Engineer: The target is human putative apolipoprotein(a)-like protein 2: GPSVQECYHSNGQSYRGTYFTTVTGRTCQAWSSMTPHQHSRTPEKYPNDGLISNYCRNPDCSAGPWCYTTDPNVRWEYCNLTRCSDDEGTVFVPLTVIPVPSLEDSFIQVA

The starting antibody Fv, numbered sequentially along its heavy (HC) and light (LC) chains, is: VH: EVTLKESGPALVKPTQTLTLTCTFSGFSPPEPPIEDGWIRQPPGKALEWLANIGRSGKKYYNPSLKNRLTISKDTSKNQVVLTMTNMDPVDTATYYCARDNDLSTDVWGQGTMVTVSS VL: DIQMTQSPSSLSASVGDRVTITCLASEDINKVLAWYQQKPGKAPKLLIYAASTLESGVPSRFSGSGSGTDYTLTISSLQPEDFATYYCQQLLYWPWTFGGGTKVEIK

Predicted starting complex, target first:
């Protein structure tokens, strides 16, 4: 069933919960699916990253859990999850990785 | 935009260990997922993938060469390092460092020719 | 390992010709395929990814198509700068594998 406000530790690399909704309310695409977005971050290729169903994950050391979206116009977004309240100051977000889903969409979708 | 440059010896004797360094400069926009790695090409022959290392430090190796390869990164120097043991003349090739995304190898270094000869 | 069979291994063509290069994957790779151009002494250059999407800055005379196991690179009107070797790559499965290359030579 639905969990009440799931959270993640650090940058979410170890997150293995079942949340599947992005910051803008979009539903995540399944990691094993190529529709609508083709990709190679699949459970077969990366069996140790917890790429199960359409659950939010952080397989690439991004700023937080993310997914490919089921909206064909939006390739990926960070998920609507927060860091656990007991997880203070242990995550360092690399300066070259900024969690800005709308910027990523703008860069890809140049309107 | 990011640029990649390989460095290391041009000549290696059989049985020796090859160490190649790829130095990254510049900036690329954040895009998922990004991995860095090595691909080689013997003269006149096809490209062969060797190894990748992800942002998290996870490592992936061509299984045909797994026991000979070690890949690592030094984020303080913006470098990715490949070590290949027990070199043989058949390992003579141009070695490229490369940056990969989930759909392509979109950035390549200029390549460095490594000759394995007595 | 996914075997990538690329054909022809070489071809001769004139400026203005339509050129078609094929790659056959040993298993369904779900369009997770890229095409590269390589000139002598240079690194490969990405032309097409996701089987049919043109990389930024690549001329529109290049196109890619295919699905499943069968993929094609087409150059609609060959230009002098297009004489090179072309490679396909599948990226869906480890290890990443490349086709054997197609050398396009001037006639």
């Amino acid at each position: 069933g639905p969990s009440v406000q799931e959270c993640y530790h650090s940058n979410g690399q170890s997150y293995r919960g079942t949340y599947f909704t992005t910051v803008t309310g979009r539903t995540c695409q399944a990691w094993s699916s190529m529709t609508p977005h083709q990709h190679s971050r699949t459970p077969e290729k990366y069996p140790n990253d917890g790429l199960i169903s359409n659950y939010c994950r952080n397989p690439d050391c991004s700023a937080g859990p993310w997914c490919y979206t089921t909206d064909p116009n939006v390739r990926w977004e960070y998920c609507n999850l927060t860091r656990c309240s007991d997880d203070e100051g242990t995550v360092f977000v690399p300066l070259t990785v900024i969690p800005v889903p709308s910027l990523e969409d703008s860069f890809i979708q140049v309107a | 935009e990011v640029t990649l440059k390989e460095s290391g010896p041009a000549l290696v004797k059989p049985t020796q260990t090859l160490t190649l360094t790829c130095t990254f400069s510049g900036f690329s926009p954040p895009e998922p997922p990004i991995e860095d790695g090595w691909i080689r090409q013997p003269p006149g022959k096809a490209l062969e993938w060797l190894a990748n290392i992800g942002r998290s430090g996870k490592k992936y190796y061509n299984p045909s060469l797994k026991n000979r390869l070690t890949i690592s990164k030094d984020t303080s120097k913006n470098q990715v390092v490949l070590t290949m043991t027990n070199m043989d003349p058949v390992d003579t090739a141009t070695y490229y460092c490369a940056r990969d995304n989930d759909l392509s190898t979109d950035v390549w270094g200029q390549g460095t020719m490594v000759t394995v000869s007595s | 390992d996914i075997q990538m069979t690329q054909s022809p291994s070489s071809l001769s063509a004139s400026v203005g010709d339509r050129v078609t290069i094929t790659c056959l994957a040993s298993e369904d790779i779900n369009k997770v395929l890229a095409w590269y151009q390589q000139k002598p002494g240079k690194a490969p250059k990405l032309l097409i990814y996701a089987a049919s999407t043109l990389e930024s800055g690549v001329p529109s005379r290049f196109s890619g198509s295919g699905s499943g196991t069968d993929y094609t690179l087409t150059i609609s009107s060959l230009q002098p700068e297009d004489f090179a070797t072309y490679y396909c790559q599948q990226l869906l499965y480890w290890p990443w594998t490349f086709g054997g290359g197609t050398k396009v030579e001037i006639k």

Analyst: All structures and all effects on binding here are computed rather than measured.

Engineer: What does HC P33M do?

Analyst: Computed binding goes up, making this the current lead. HC Pro33 rests against target Arg41 and Asp60. Methionine keeps the Arg41 contact, reaches target Trp66 and forms a backbone hydrogen bond to Asp60. Proline has no backbone NH, so replacing it plausibly permits that bond.

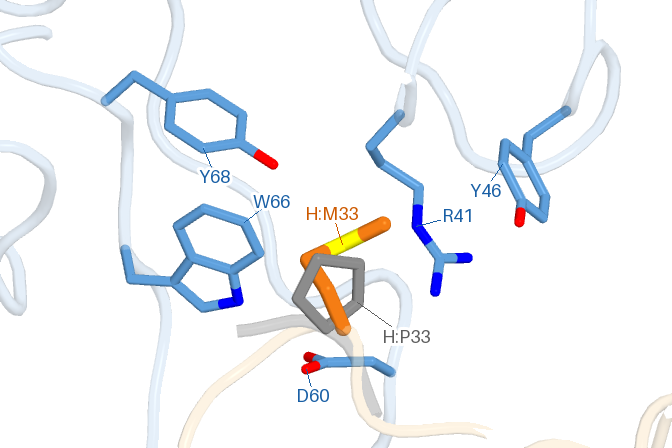
HC P33M near target Arg41, Asp60 and Trp66, with the old side chain gray, the new one orange and target residues blue. Dashes in these pictures mark polar contacts in a single prediction; the description keeps to bonds found in a majority of the models.

Engineer: And HC K58R?

Analyst: It is computed to be unfavorable and is dropped. HC Lys58 forms a salt bridge with target Asp49, which arginine only grazes despite having the same charge. The pose shifts, and HC Arg55 also loses its bonds to target Asp60.

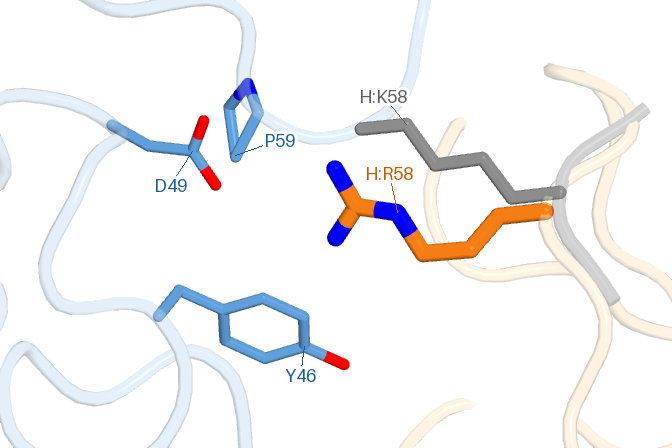
HC K58R with target Tyr46, Asp49 and Pro59.

Engineer: What about HC S56G/K58R?

Analyst: Predicted binding is about level, so the current lead stays. This time HC Arg58 preserves the salt bridge to target Asp49, while HC position 56 only skims the target as either residue. The binder repositions, trading some hydrogen bonds for packing on the target's C-terminal tail.

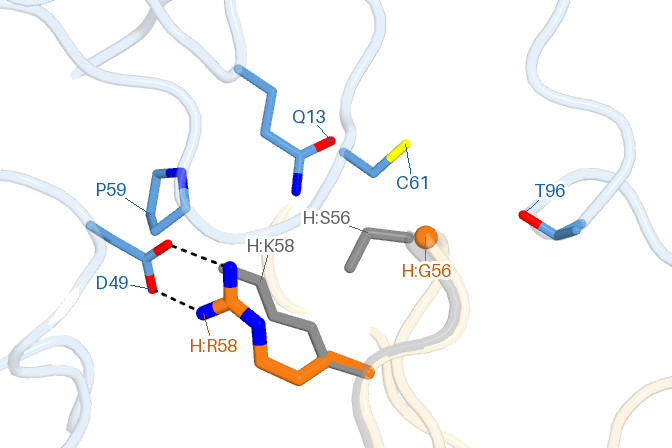
HC S56G/K58R near target Asp49, Pro59 and Cys61.

Engineer: How does HC M33A fare?

Analyst: This variant is more likely to bind, by the model, and becomes the current lead. Alanine gives up methionine's packing against target Arg41 and Trp66 but retains the backbone bond to Asp60. In the adjusted pose, HC Asp102 settles against target Tyr68. I infer that the backbone matters more here than side-chain bulk.

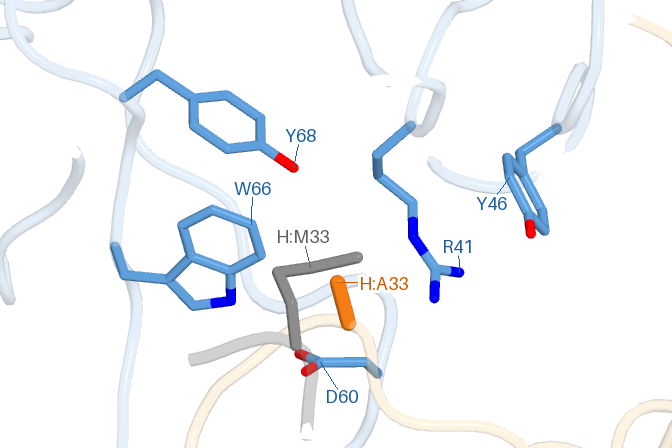
HC M33A among target Arg41, Asp60, Trp66 and Tyr68.

Engineer: Suppose HC K58R comes with LC Y93K.

Analyst: Computed binding goes down, and neither is kept. HC Arg58 still pairs with target Asp49. LC Tyr93 lies against target Glu44, whereas lysine finds no lasting partner despite its complementary charge. LC Asn30 also leaves target Met34. The lost packing may contribute, though the two mutations' effects aren't separated.

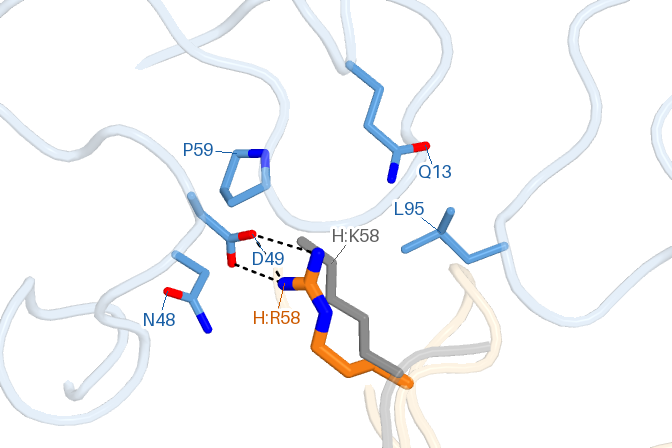
HC K58R near target Asn48, Asp49 and Pro59.

Engineer: What happens with HC E31T/S56G?

Analyst: The pair is computed to be slightly favorable and joins the current lead. HC Glu31 brushes target Asp60 and Ser62, while threonine brushes Trp76. HC position 56 stays at the fringe. Removing a negative charge near target Asp60 might ease repulsion, but such faint contacts don't establish a cause.

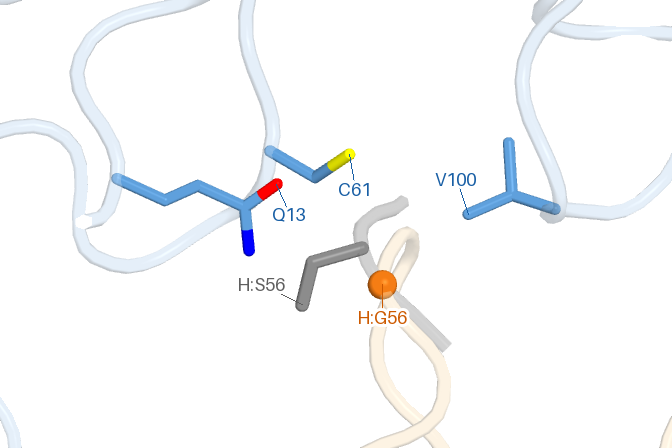
HC S56G with target Gln13, Cys61 and Val100.

Engineer: And HC G54Y with LC N30S/W96Q?

Analyst: The model sees little difference, so the current lead holds. HC Tyr54 adds packing on target Asp60 that glycine lacks, but neighboring HC Arg55 loses its bonds to target Asp60 and Ser62. The smaller LC residues largely withdraw from target Met34 and Lys45. Gains and losses may cancel.

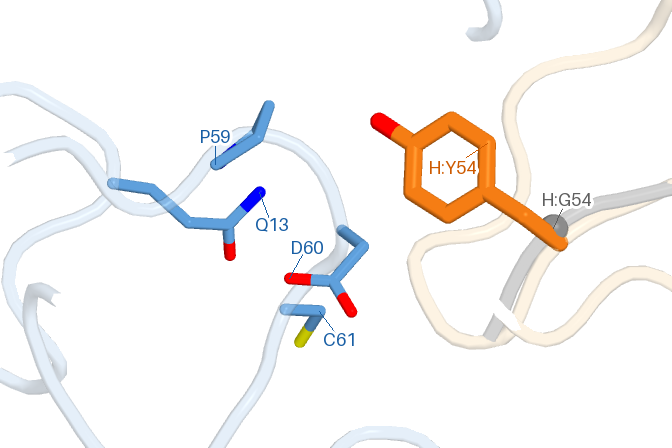
HC G54Y beside target Pro59, Asp60 and Cys61.

Engineer: What does HC P30L/R99H give?

Analyst: A variant far less likely to bind, by the model, so it is set aside. Leucine exchanges proline's contact with target Ile108 for Val97, Val100 and Phe107. Histidine hydrogen-bonds to target Glu104, where arginine hardly engages anything. Meanwhile, the salt bridges from HC Arg55 and Lys58 to target Asp60 and Asp49 break. The tail contacts seem a poor substitute.

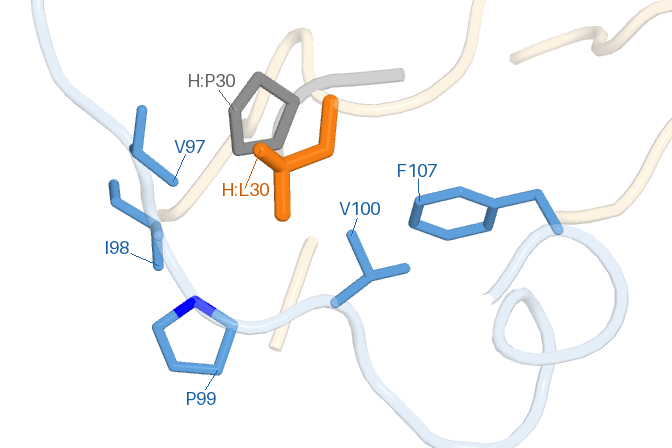
HC P30L with target Val97, Val100 and Phe107.

Engineer: How about HC K58R with LC V32A/W96E?

Analyst: Computed binding goes up, and all three enter the current lead. LC Trp96 packs against target Lys45, whereas glutamate answers that lysine's positive charge with a salt bridge. HC Arg58 maintains the bridge to target Asp49, and LC position 32 remains marginal. The new charge pair is a plausible reason, especially as the earlier uncharged LC Gln96 scarcely reaches target Lys45, but no variant isolates it.

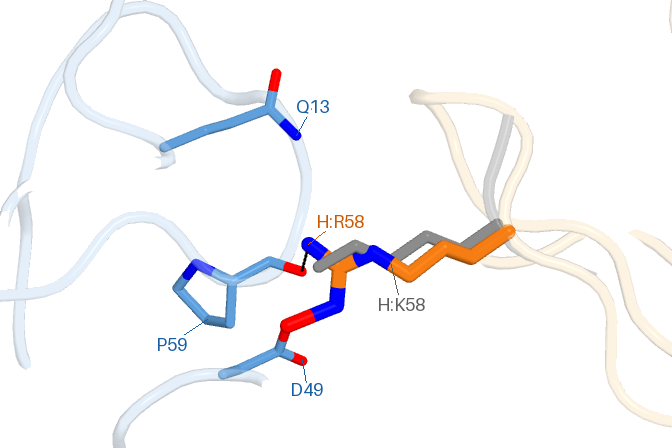
HC K58R alongside target Gln13, Asp49 and Pro59.

Engineer: What follows from HC S28Q/P30Y/P32S?

Analyst: It is computed to be strongly unfavorable and is discarded. HC Pro32 sits against target Trp66 and Trp76, a nonpolar ring meeting aromatic ones. Serine abandons that packing and, like HC Tyr30, contacts target Gln109. HC position 28 stays unengaged. HC Ala33 also loses its bond to target Asp60, suggesting that the mutations together displace the loop.

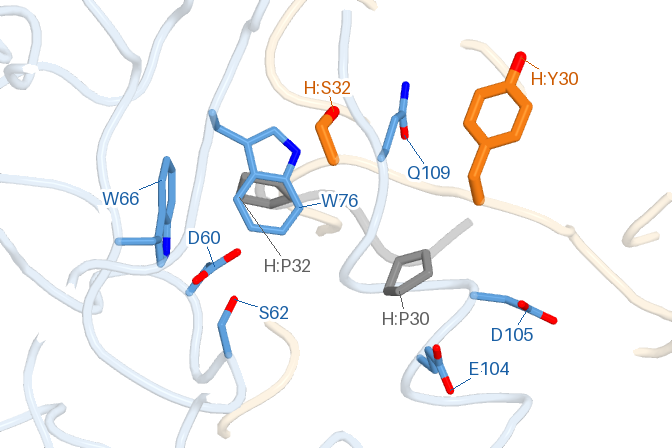
HC P30Y/P32S with target Trp66, Trp76 and Gln109.

Engineer: And LC Y93Q?

Analyst: Predicted binding hardly moves, and tyrosine stays. In the current lead, LC Tyr93 only grazes target Glu44 and Lys45, and glutamine grazes Lys45, so there is probably little to lose.

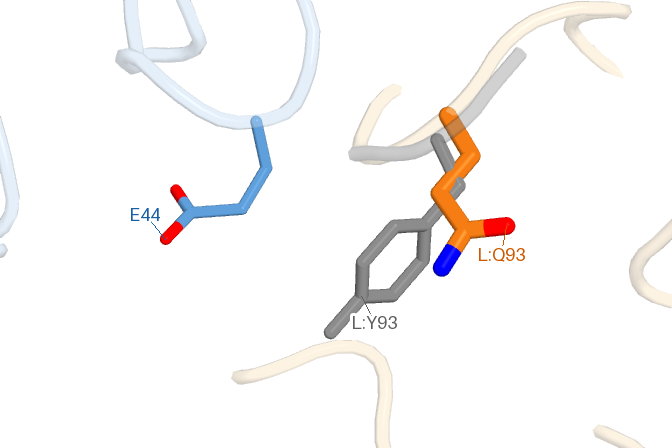
LC Y93Q near target Glu44.

Engineer: What about HC P32I?

Analyst: It is computed to be roughly neutral and isn't adopted. Isoleucine preserves proline's packing with target Trp66 and Trp76 and adds Tyr68, though a few contacts elsewhere disappear. Either nonpolar side chain appears to suit this aromatic patch.

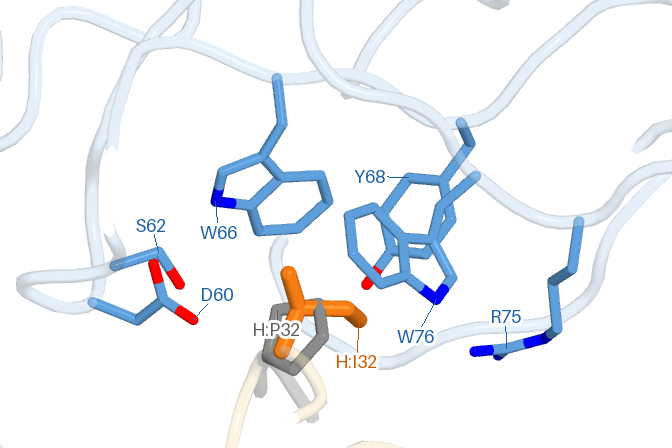
HC P32I among target Trp66, Tyr68 and Trp76.

Engineer: How does HC R55M/R99N/D102Y come out?

Analyst: Computed binding goes down sharply, so the current lead stands. The model cannot place this variant reliably, leaving its contacts unknown. Beforehand, HC Arg55 and Asp102 form salt bridges with target Asp60 and Arg75, respectively, plus hydrogen bonds, while HC Arg99 has no stable partner. Removing both charge pairs probably hurts, but the blame can't be divided.

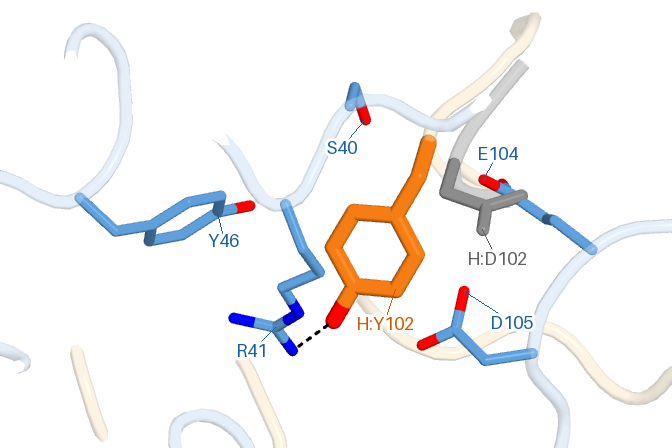
HC D102Y with target Ser40, Arg41 and Tyr46.

Engineer: And HC G57Q?

Analyst: It is about as likely to bind, by the model, and isn't carried forward. Glycine makes no persistent contact, while glutamine hydrogen-bonds to target Glu104. As the pose moves, HC Arg55 loses hydrogen bonds to target Asp60 and Ser62, perhaps offsetting that addition.

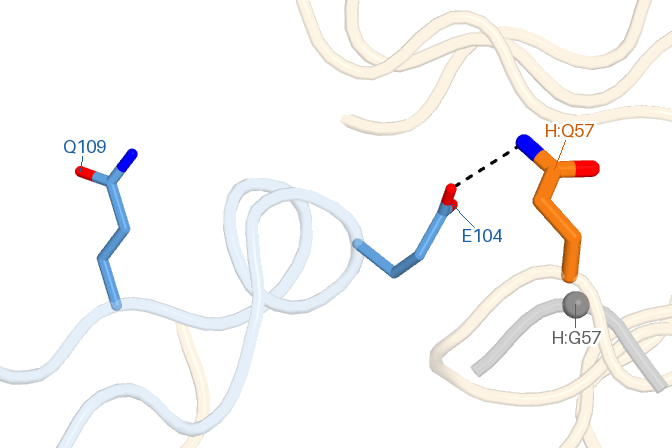
HC G57Q beside target Glu104 and Gln109.

Engineer: Which design is best overall?

Analyst: The one carrying HC E31T/P33A/S56G/K58R and LC V32A/W96E. It is predicted to bind far better than the start, with a confidently modelled interface: VH: EVTLKESGPALVKPTQTLTLTCTFSGFSPPTPAIEDGWIRQPPGKALEWLANIGRGGRKYYNPSLKNRLTISKDTSKNQVVLTMTNMDPVDTATYYCARDNDLSTDVWGQGTMVTVSS VL: DIQMTQSPSSLSASVGDRVTITCLASEDINKALAWYQQKPGKAPKLLIYAASTLESGVPSRFSGSGSGTDYTLTISSLQPEDFATYYCQQLLYWPETFGGGTKVEIK

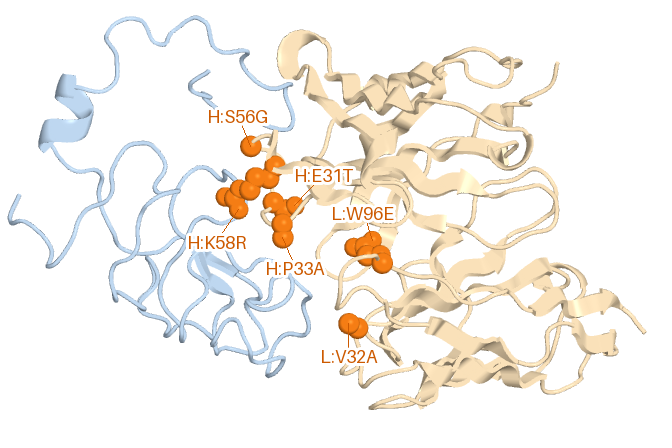
The final complex, with the target pale blue, the binder pale orange and side chains that differ from the start as orange spheres.

Engineer: So what does this target want from a binder?

Analyst: The predictions favor matched charges. Acidic HC Glu35, HC Asp102 and LC Glu96 meet target Arg41, Arg75 and Lys45, respectively, while basic HC Arg55 and Arg58 meet target Asp60 and Asp49. Lysine also serves at HC position 58, where the switch to arginine alone is unfavorable.

They also favor proline or isoleucine at HC position 32 against target Trp66 and Trp76, and a small residue at HC position 33 whose backbone can bond to target Asp60. Aromatic HC Tyr60 and LC Trp94 cover target Tyr46, though no variant tests them.

They argue against stripping the charges from HC positions 55 and 102 together, and against giving up the central contacts for the target's C-terminal tail, where added packing repeatedly comes without better computed binding.